# GrpB family protein: binder edits at the acidic and arginine-rich helical face

The binder, an antibody Fv, covers a mostly helical face of a GrpB family protein from Actinomycetes. This face mixes a greasy patch, exposed acids and a cluster of arginines, with a tryptophan-bearing loop on one side and the chain's C-terminal end on the other. Every structure and every change in binding described here is a computational model's prediction; none was observed in an experiment.

Target sequence: MQPLLPMDWTAAVEVGDHWAIFHPAVGRRDAIGHLFTAAQWPEAHMRLFASWLRSHPVDVQRYEDLKRDLVAAGVWGPDYTRRKADFVREIVNSARQEMGLPPIHGAL

Starting binder, heavy then light chain: VH: EVQLVESGGGLVQPGGSLRLSCAASGFTVSDDEMHWVRQAPGKGLEWVAYISIGYDLTSYADSVKGRFTISADTSKNTAYLQMNSLRAEDTAVYYCARGDVSEYSYDSYGLDYWGQGTLVTVSS VL: DIQMTQSPSSLSASVGDRVTITCRASQTIYKWLAWYQQKPGKAPKLLIYSASNLQSGVPSRFSGSRSGTDFTLTISSLQPEDFATYYCQQLFASSSKTFGQGTKVEIK

This is the structural model for those sequences.
Amino acid sequence: MQPLLPMDWTAAVEVGDHWAIFHPAVGRRDAIGHLFTAAQWPEAHMRLFASWLRSHPVDVQRYEDLKRDLVAAGVWGPDYTRRKADFVREIVNSARQEMGLPPIHGAL
Amino acid sequence: EVQLVESGGGLVQPGGSLRLSCAASGFTVSDDEMHWVRQAPGKGLEWVAYISIGYDLTSYADSVKGRFTISADTSKNTAYLQMNSLRAEDTAVYYCARGDVSEYSYDSYGLDYWGQGTLVTVSS
Amino acid sequence: DIQMTQSPSSLSASVGDRVTITCRASQTIYKWLAWYQQKPGKAPKLLIYSASNLQSGVPSRFSGSRSGTDFTLTISSLQPEDFATYYCQQLFASSSKTFGQGTKVEIK
């Protein structure tokens, strides 16, 4: 629960696989707060990533280029995973920005 | 406090062998990458090898493949560089350094802590 | 192997000067480049990681930037303690972690 909940926000509302709160509680909506459990956190971000790519063909090409560049440079093992995860975080943060959420700076 | 201390350098003839040690404190070697970097007298830095114990991975510069072996002993918190079939061009100060590798870190933080170096001289 | 080409190989500057050192990768390495400072008889010291992130304890007059495969280290106002040799290193590939040949910054 976010510290803003007592002020003019809805109670938590189930939206698909997570919870959200909305501001204002009455009238025209101007903000959304999203609530995830620890178990839902990675899955929610993978869904944001996949959803973003479905509507952003330039970023699909960027992801394919990254994977090709990783193979070409001899990137393997944990480096391969980390380089891909960094891109996934970038895309997730683009999606979060559209939703009015702060960026994630650490691991997803 | 993170600290790295190299030892085992010295004078050796071509074709000889040496084992360098890098004793670590302030962190656990199995949690991070350990690197060896060398610098020939008056020359620049040359990356030599790294080990990731957690992922059971090693990699070597082409100049040393087949001659050098990087390893670690977690009970002693120490990384090693076994150098065989030494050549004159292997003469350098050898540094060990820590690379930070974490399942939850997507950045490569570079080599953030370095030892003082140990001199290896390969000469007749 | 990815080649890292530094320029210039040396430069002379005065205290207070803005100093720029360039490193070019032979192929894309994305942001996976570090900058180091080395003084005679000492081990190198990490300055910048991931192209532009300042290492803890490094003065803010140091900065890093990337444009494609070109990377720049900038010292905004050179101090007496900044006379040293500077190296870039790519950390993108798993097979090698190549250094540039170094740039010596000398007092004019």
């Amino acid at each position: 629960m976010q510290p803003l909940l007592p002020m003019d926000w809805t109670a938590a509302v189930e939206v698909g696989d997570h919870w959200a709160i909305f501001h204002p509680a009455v009238g025209r909506r101007d903000a959304i707060g999203h609530l995830f459990t620890a178990a839902q956190w990675p899955e929610a971000h993978m869904r944001l990533f996949a959803s973003w790519l479905r509507s952003h063909p330039v970023d699909v090409q960027r992801y394919e280029d990254l994977k090709r560049d990783l193979v070409a440079a001899g990137v393997w093992g944990p480096d391969y995973t980390r380089r891909k995860a960094d891109f996934v975080r970038e895309i997730v943060n683009s999606a979060r920005q559209e939703m009015g959420l702060p960026p994630i700076h650490g691991a997803l | 406090e993170v600290q790295l201390v190299e030892s085992g350098g010295g004078l050796v003839q071509p074709g000889g062998s040496l084992r360098l040690s890098c004793a670590a404190s302030g962190f656990t070697v199995s949690d991070d990458e350990m690197h060896w970097v060398r610098q020939a007298p008056g020359k620049g830095l040359e990356w030599v090898a790294y080990i990731s114990i957690g992922y059971d991975l090693t990699s070597y510069a082409d100049s040393v493949k087949g001659r050098f072996t990087i390893s670690a002993d977690t009970s002693k918190n120490t990384a090693y560089l076994q150098m065989n079939s030494l050549r004159a061009e292997d003469t350098a100060v050898y540094y060990c350094a820590r690379g930070d590798v974490s399942e939850y870190s997507y950045d490569s933080y570079g080599l953030d802590y370095w030892g003082q170096g140990t001199l290896v001289t390969v000469s007749s | 192997d990815i080649q890292m080409t530094q320029s210039p190989s040396s430069l002379s500057a005065s205290v207070g000067d803005r100093v720029t050192i360039t490193c070019r990768a032979s192929q894309t390495i994305y942001k996976w480049l570090a900058w180091y400072q080395q003084k005679p008889g000492k081990a190198p010291k990490l300055l910048i990681y991931s192209a532009s992130n300042l290492q803890s304890g490094v003065p803010s007059r140091f900065s890093g930037s990337r444009s494609g495969t070109d990377f720049t280290l900038t010292i905004s106002s050179l101090q007496p303690e900044d006379f040293a040799t500077y190296y870039c290193q790519q950390l993108f590939a798993s097979s090698s972690k190549t250094f540039g040949q170094g740039t010596k910054v000398e007092i004019k």

H: and L: mark the binder's heavy and light chains, numbered sequentially; residues without a prefix belong to the target.

In the starting model, L:F92 (CDR-L3) sat against D69, L70, A73, V75 and R83. Beside it, L:S94 paired backbone to backbone with G74, packed on V75 and W76, and used its side chain to hydrogen-bond D79 and the backbone of W76. L:K97 formed a salt bridge with D79. In CDR-L1, L:Y30 packed on L66 and D69 and hydrogen-bonded D69, L:W32 covered R83 and D86, and L:K31 paired with D86. On the heavy chain, H:Y55 and H:L57 (CDR-H2) met P78, while H:Y106 (CDR-H3) packed among A85, D86, R89 and A107 and hydrogen-bonded the backbone of L108.

## F to Y at position L:92, S to N at position L:94

Within the binding region, F to Y at position L:92 with S to N at position L:94 was predicted to disfavor binding strongly. The starting design stayed the best so far. L:F92 had filled the patch around L70 and A73, and L:S94 had bonded G74, W76 and D79. The model settled on no reliable placement for the mutant, so its new contacts cannot be read. A polar hydroxyl on the ring may suit the greasy patch poorly, but the two edits were not separated.

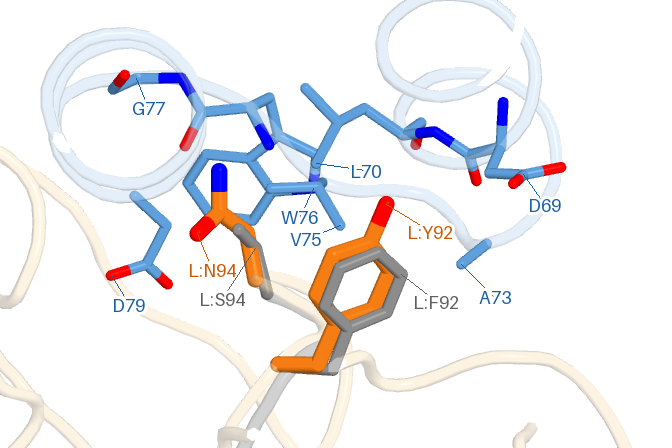
L:F92Y and L:S94N laid onto the earlier design's pose, near target residues L70, A73, W76 and D79; old side chains are gray, new ones orange and target residues blue. The close-ups each come from a single predicted structure, whose polar contacts are dashed; the description keeps to bonds found in a majority of the models.

## S to D at position H:105, S to F at position L:94

Assessed with S to D at position H:105 and S to F at position L:94, the binder was predicted to underperform the best design so far by a wide margin, and was not carried forward. H:S105 (CDR-H3) had only brushed R82, whereas L:S94 had made several hydrogen bonds. The mutant's placement was uncertain. Phenylalanine is bulky and its side chain cannot hydrogen-bond D79, a likely handicap, though the H:105 edit came with it.

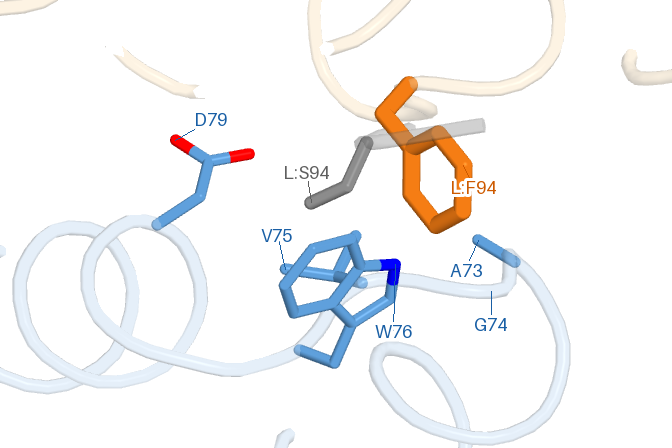
L:S94F beside target residues G74, V75, W76 and D79.

## L to I at position H:57, F to I at position L:92

With L to I at position H:57 and F to I at position L:92, the binder's affinity was predicted to fall steeply; the starting design remained the reference. H:L57 had packed on W76 and P78, and L:F92 on its five-residue patch. No dependable pose emerged. Isoleucine is greasy but lacks an aromatic ring, so it probably covers less of the patch at L:92. The share owed to H:57 is unknown.

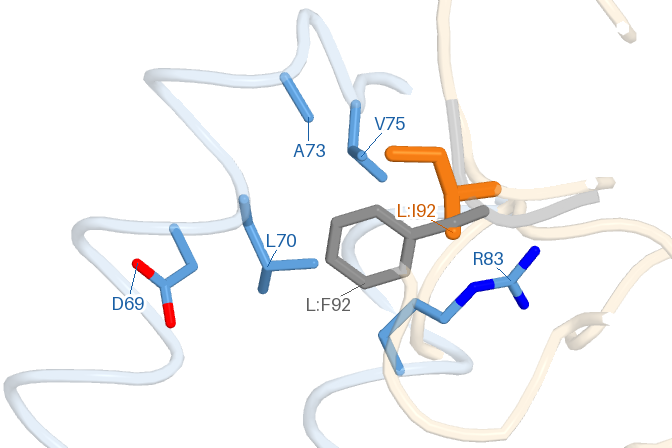
L:F92I laid onto the earlier design's pose, near target residues L70, A73, V75 and R83.

## Y to F at position H:55, Y to D at position H:104, W to F at position L:32, S to T at position L:94

Within the binding region, Y to F at position H:55, Y to D at position H:104, W to F at position L:32 and S to T at position L:94 were together predicted to disfavor binding strongly. The starting design was kept. H:F55 still packed on P78, and L:T94 kept its hydrogen bonds but lost V75. L:F32 held R83 but not D86. The clearest loss was at H:104, where tyrosine had paired with the backbone of A107 and packed on it; aspartate did neither. That lost pairing may have contributed, but four edits moved at once.

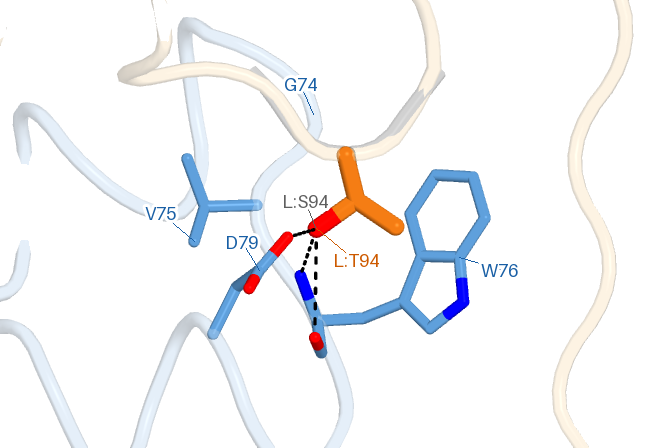
L:S94T beside target residues G74, V75, W76 and D79.

## Y to F at position H:106, S to G at position L:94

Assessed with Y to F at position H:106 and S to G at position L:94, the binder was predicted to underperform the best design so far by a wide margin. The starting design stayed in place. H:Y106 had hydrogen-bonded the backbone of L108 through its side chain, and L:S94 had reached D79 and W76 with its own. Phenylalanine and glycine cannot make those side-chain bonds, which probably hurt. The mutant had no trustworthy pose, and the edits cannot be ranked.

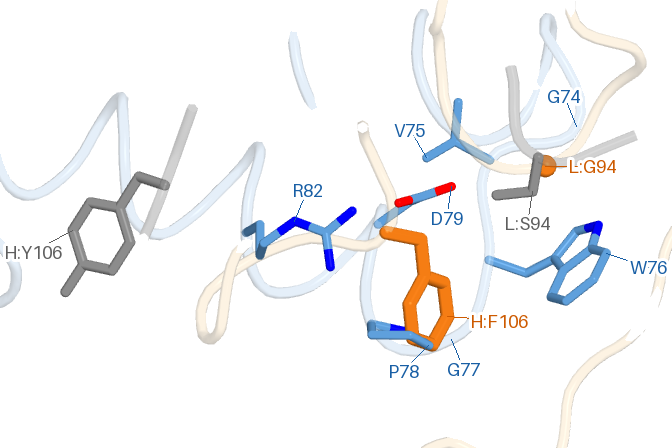
H:Y106F and L:S94G laid onto the earlier design's pose, with target residues W76, D79 and R82 among those drawn.

## Y to G at position L:30, A to S at position L:93

With Y to G at position L:30 and A to S at position L:93, the binder's affinity was predicted to fall far below that of the starting design, which was retained. L:Y30 had packed on L66 and D69 and hydrogen-bonded D69; L:A93 had made only marginal contact around A73 and D79. Glycine has no side chain to replace the tyrosine, a plausible main cause, though the model gave no firm pose and L:A93S was not tested alone.

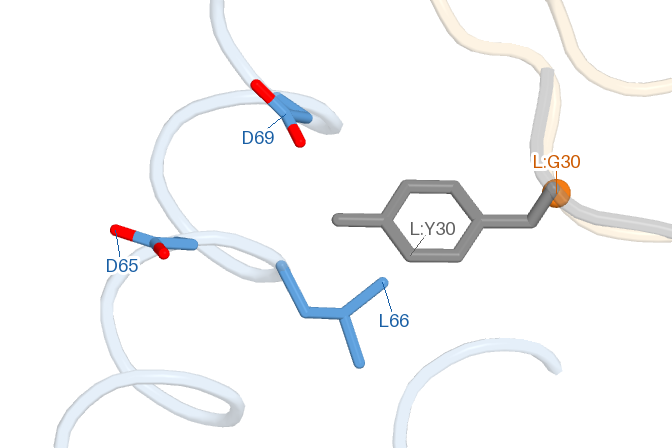
L:Y30G laid onto the earlier design's pose, near target residues D65, L66 and D69.

## Y to E at position H:104, S to D at position H:105

Within the binding region, Y to E at position H:104 with S to D at position H:105 was predicted to favor binding, and this mutant became the best design so far. H:E104 gave up the packing on A107 but kept the backbone pairing with it. The backbone of H:D105 gained a hydrogen bond to R89. Nearby, the unedited H:E103 formed a salt bridge with R82, and H:Y106 now packed on R82 too. Added negative charge may suit this arginine-rich stretch, although the pair was tested only together.

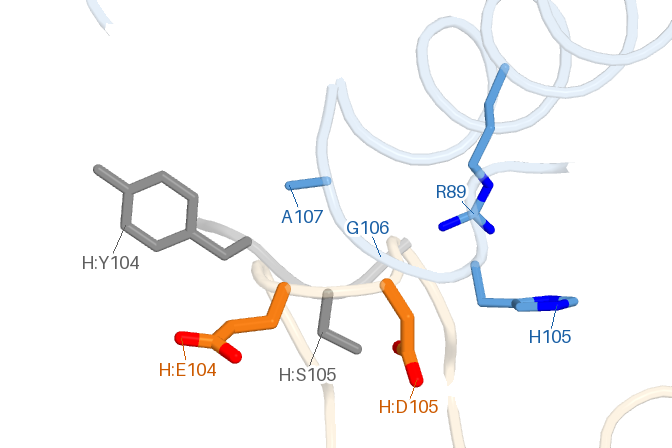
H:Y104E and H:S105D beside target residues R89, G106 and A107.

## D to K at position H:105, Y to A at position L:30

Assessed with D to K at position H:105 and Y to A at position L:30, the binder was predicted to underperform the new best by a wide margin, so the H:E104, H:D105 design was kept. L:Y30 had packed on L66 and D69 and hydrogen-bonded both; alanine is too small to do the same. Lysine also brings positive charge near R82 and R89. Either could explain the drop, and the uncertain pose does not decide between them.

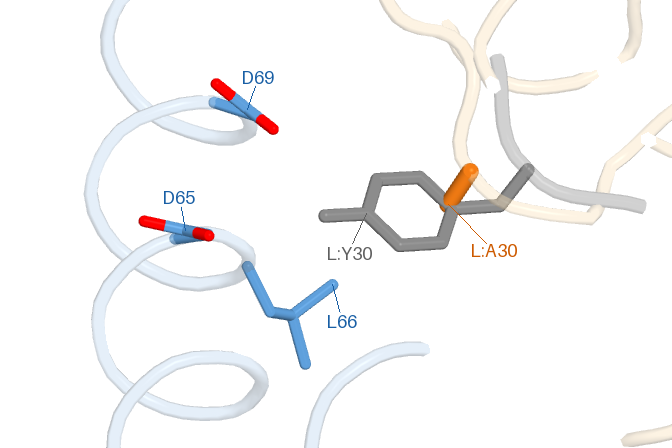
L:Y30A near target residues D65, L66 and D69.

## Y to W at position H:50, V to A at position H:101, S to N at position H:108, T to R at position L:28

With Y to W at position H:50, V to A at position H:101, S to N at position H:108 and T to R at position L:28, the binder's affinity was predicted to rise, and the mutant became the best design so far. H:W50 packed on W76, which tyrosine had scarcely reached. L:R28 kept its packing on D69 and added a salt bridge, a natural match of opposite charges. H:N108 preserved the hydrogen bond to R83, while H:A101 lost packing on R82. H:S59 also gained W76, and L:Q27 gained A73. The gain belongs to the set, not to any one edit.

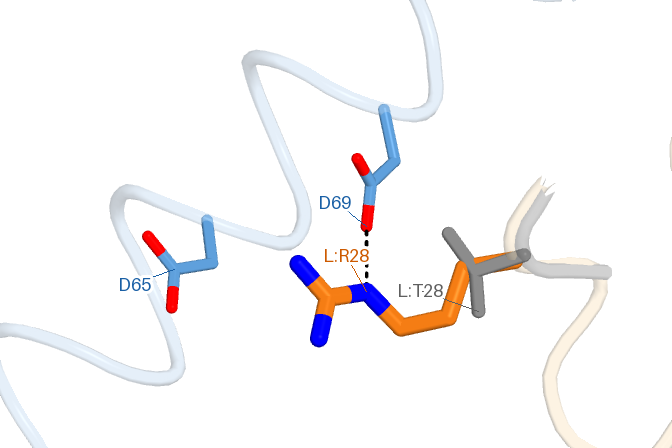
L:T28R beside target residues D65 and D69.

## W to N at position L:32, S to T at position L:94

Within the binding region, W to N at position L:32 with S to T at position L:94 was predicted to disfavor binding strongly. The four-edit mutant stayed the best so far. L:T94 kept every contact of the serine, but L:N32 lost D86 and held only R83. Contacts of H:W50 and H:S59 with W76, and of H:D105 with R89, also vanished. Losing the large aromatic at L:32 is the likelier cause, though not an isolated one.

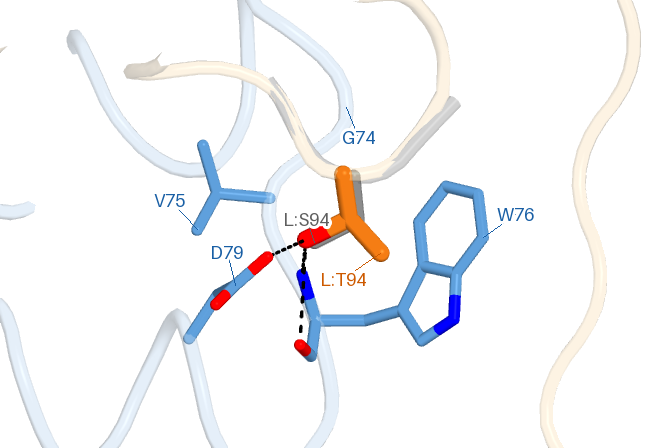
L:S94T beside target residues G74, V75, W76 and D79.

## Y to E at position H:55, Q to A at position L:27, F to W at position L:92, S to F at position L:95

Assessed with Y to E at position H:55, Q to A at position L:27, F to W at position L:92 and S to F at position L:95, the binder was predicted to underperform the best design so far by a wide margin, and was set aside. The pose shifted. H:E55 lost P78 and came near D79, a like charge. L:W92 gained L66 but lost V75 and R83 packing, and L:F95 swapped backbone pairing with G74 for packing. Several contacts with W76 disappeared. Tryptophan's extra bulk may have forced the shift, but so may phenylalanine's at L:95.

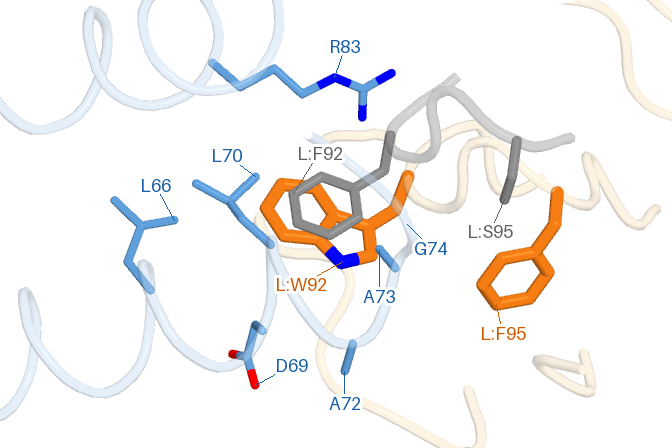
L:F92W and L:S95F beside target residues L66, L70, A73 and G74.

## W to E at position H:50, Y to F at position H:55, S to A at position L:95, K to Y at position L:97

With W to E at position H:50, Y to F at position H:55, S to A at position L:95 and K to Y at position L:97, the binder's affinity was predicted to fall steeply, leaving the best design unchanged. H:W50 had packed on W76, and L:K97 had formed a salt bridge with D79. The edits removed that positive charge and put a negative one in its neighborhood, probably an unfavorable exchange near D79. The pose was unreliable, so individual blame stays open.

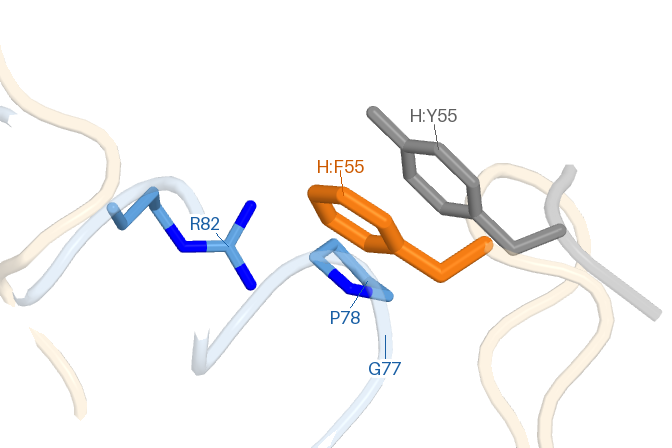
H:Y55F laid onto the earlier design's pose, near target residues G77, P78 and R82.

## A to S at position H:101, D to H at position H:105, R to N at position L:28, S to N at position L:95

Within the binding region, A to S at position H:101, D to H at position H:105, R to N at position L:28 and S to N at position L:95 were together predicted to disfavor binding strongly. The best design did not change. L:N28, being uncharged, lost the salt bridge with D69. H:H105 lost R89, and the nearby bonds of H:E103 to R82 and H:E104 to A107 went too. L:N95 traded its G74 pairing for contacts with W76. Weakened charge pairing is a reasonable partial explanation.

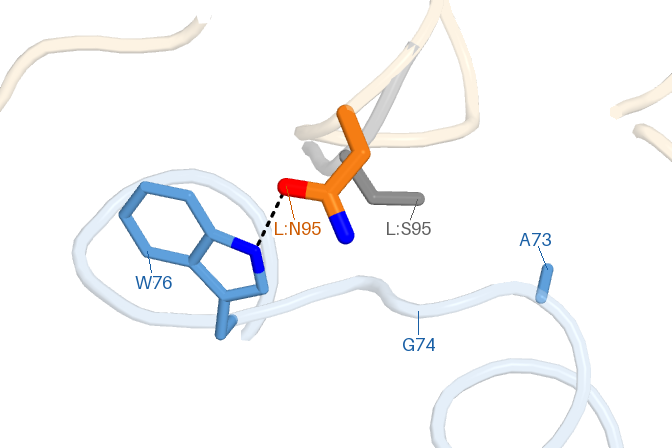
L:S95N beside target residues A73, G74 and W76.

## Y to M at position L:30, L to P at position L:91

Assessed with Y to M at position L:30 and L to P at position L:91, the binder was predicted to underperform the best design so far by a wide margin, and was not adopted. L:M30 still packed on L66 but lost both packing and hydrogen bond at D69, as expected for a greasy side chain. L:P91 kept its backbone bond to R83. Contacts from H:E103 and H:Y106 to R82 and from H:D105 to R89 were also lost, for reasons the contacts do not show.

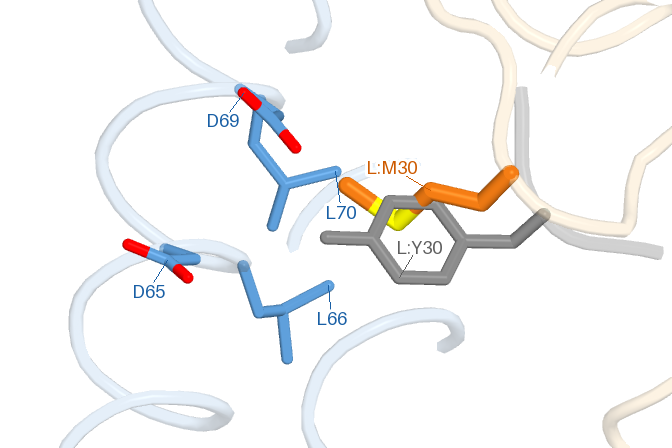
L:Y30M beside target residues L66, D69 and L70.

## Y to D at position H:106, W to F at position L:32, F to L at position L:92, S to I at position L:94

With Y to D at position H:106, W to F at position L:32, F to L at position L:92 and S to I at position L:94, the binder's affinity was predicted to fall steeply, and the best design was kept. All four replaced residues had been well engaged; H:Y106 alone touched R82, A85, D86, R89 and A107. Aspartate is much smaller and not aromatic, so it probably could not fill that space. With no confident placement, the four effects cannot be divided.

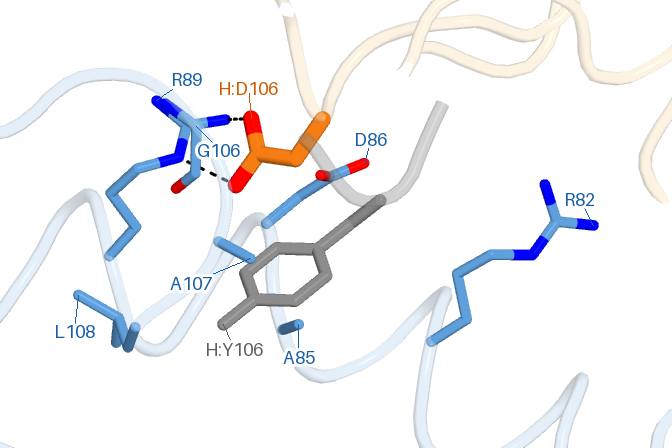
H:Y106D near target residues R82, D86, R89 and L108.

## W to Y at position H:50, R to D at position L:28

Within the binding region, W to Y at position H:50 with R to D at position L:28 was predicted to disfavor binding strongly, so the best design stood. L:R28 had formed a salt bridge with D69; aspartate would set like charges against each other. Tyrosine at H:50 was the starting residue, so suspicion leans toward L:28, but the uncertain pose offers no confirmation.

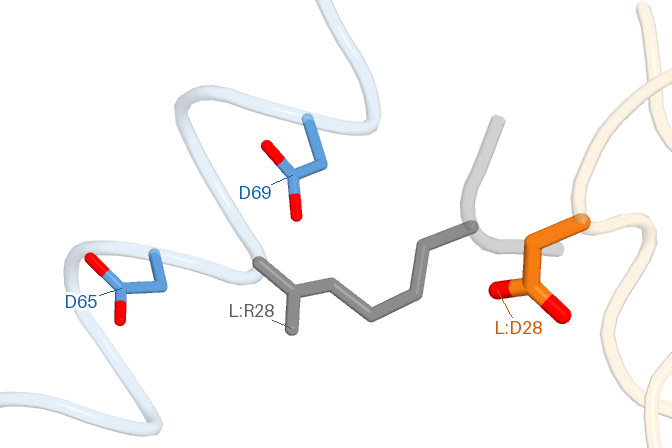
L:R28D near target residues D65 and D69.

## N to L at position H:108, W to Y at position L:32

Assessed with N to L at position H:108 and W to Y at position L:32, the binder was predicted to underperform the best design so far, by a plain rather than a large margin. It was not carried forward. H:L108 lost the hydrogen bond to R83, which a greasy side chain cannot make. L:Y32 kept R83 and hydrogen-bonded D86, and H:Y109 gained R82 and D86. Against that, H:E103, H:E104 and H:D105 lost their bonds to R82, A107 and R89. The new contacts evidently did not compensate in the model.

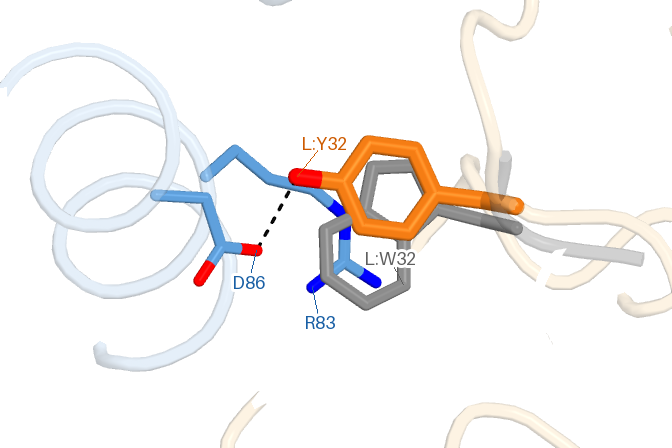
L:W32Y beside target residues R83 and D86.

## The best design overall

The best design overall was the mutant carrying H:Y50W, H:V101A, H:Y104E, H:S105D, H:S108N and L:T28R, predicted to bind better than the start.

Final binder, heavy then light chain: VH: EVQLVESGGGLVQPGGSLRLSCAASGFTVSDDEMHWVRQAPGKGLEWVAWISIGYDLTSYADSVKGRFTISADTSKNTAYLQMNSLRAEDTAVYYCARGDASEEDYDNYGLDYWGQGTLVTVSS VL: DIQMTQSPSSLSASVGDRVTITCRASQRIYKWLAWYQQKPGKAPKLLIYSASNLQSGVPSRFSGSRSGTDFTLTISSLQPEDFATYYCQQLFASSSKTFGQGTKVEIK

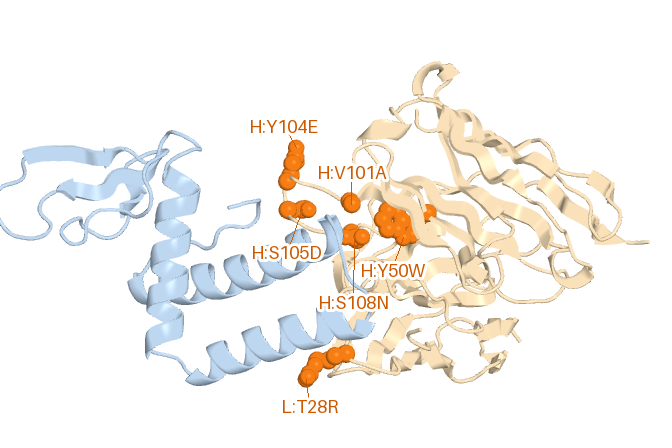
The whole final complex, with the target in pale blue, the binder in pale orange and the side chains that differ from the start as orange spheres.

## What this target wants from a binder

The predictions favored a light chain that kept phenylalanine at L:92 over the L70, A73 and V75 patch: tyrosine, isoleucine, tryptophan and leucine all appeared only in much weaker mutants. They likewise favored tyrosine at L:30, which both packs and hydrogen-bonds, and a large aromatic at L:32. Small, polar serine at L:94 was the safest choice; threonine kept most of its contacts, but was never tested apart from a change at L:32.

Charge should follow the target's. Arginine at L:28 suited D69, and lysine at L:97 suited D79; acids near either look risky. Around R82 and R89, the acidic run at H:103 to H:105 was favored, provided the backbone pairing with A107 survived. Tyrosine at H:106 and a polar residue at H:108 completed that side, while tryptophan at H:50 offered a broad surface to W76.

Most edits were tested in company, so these are leanings rather than isolated effects. What the predictions most consistently disfavored was trimming the central aromatics or giving up the hydrogen bonds and charge pairs around them.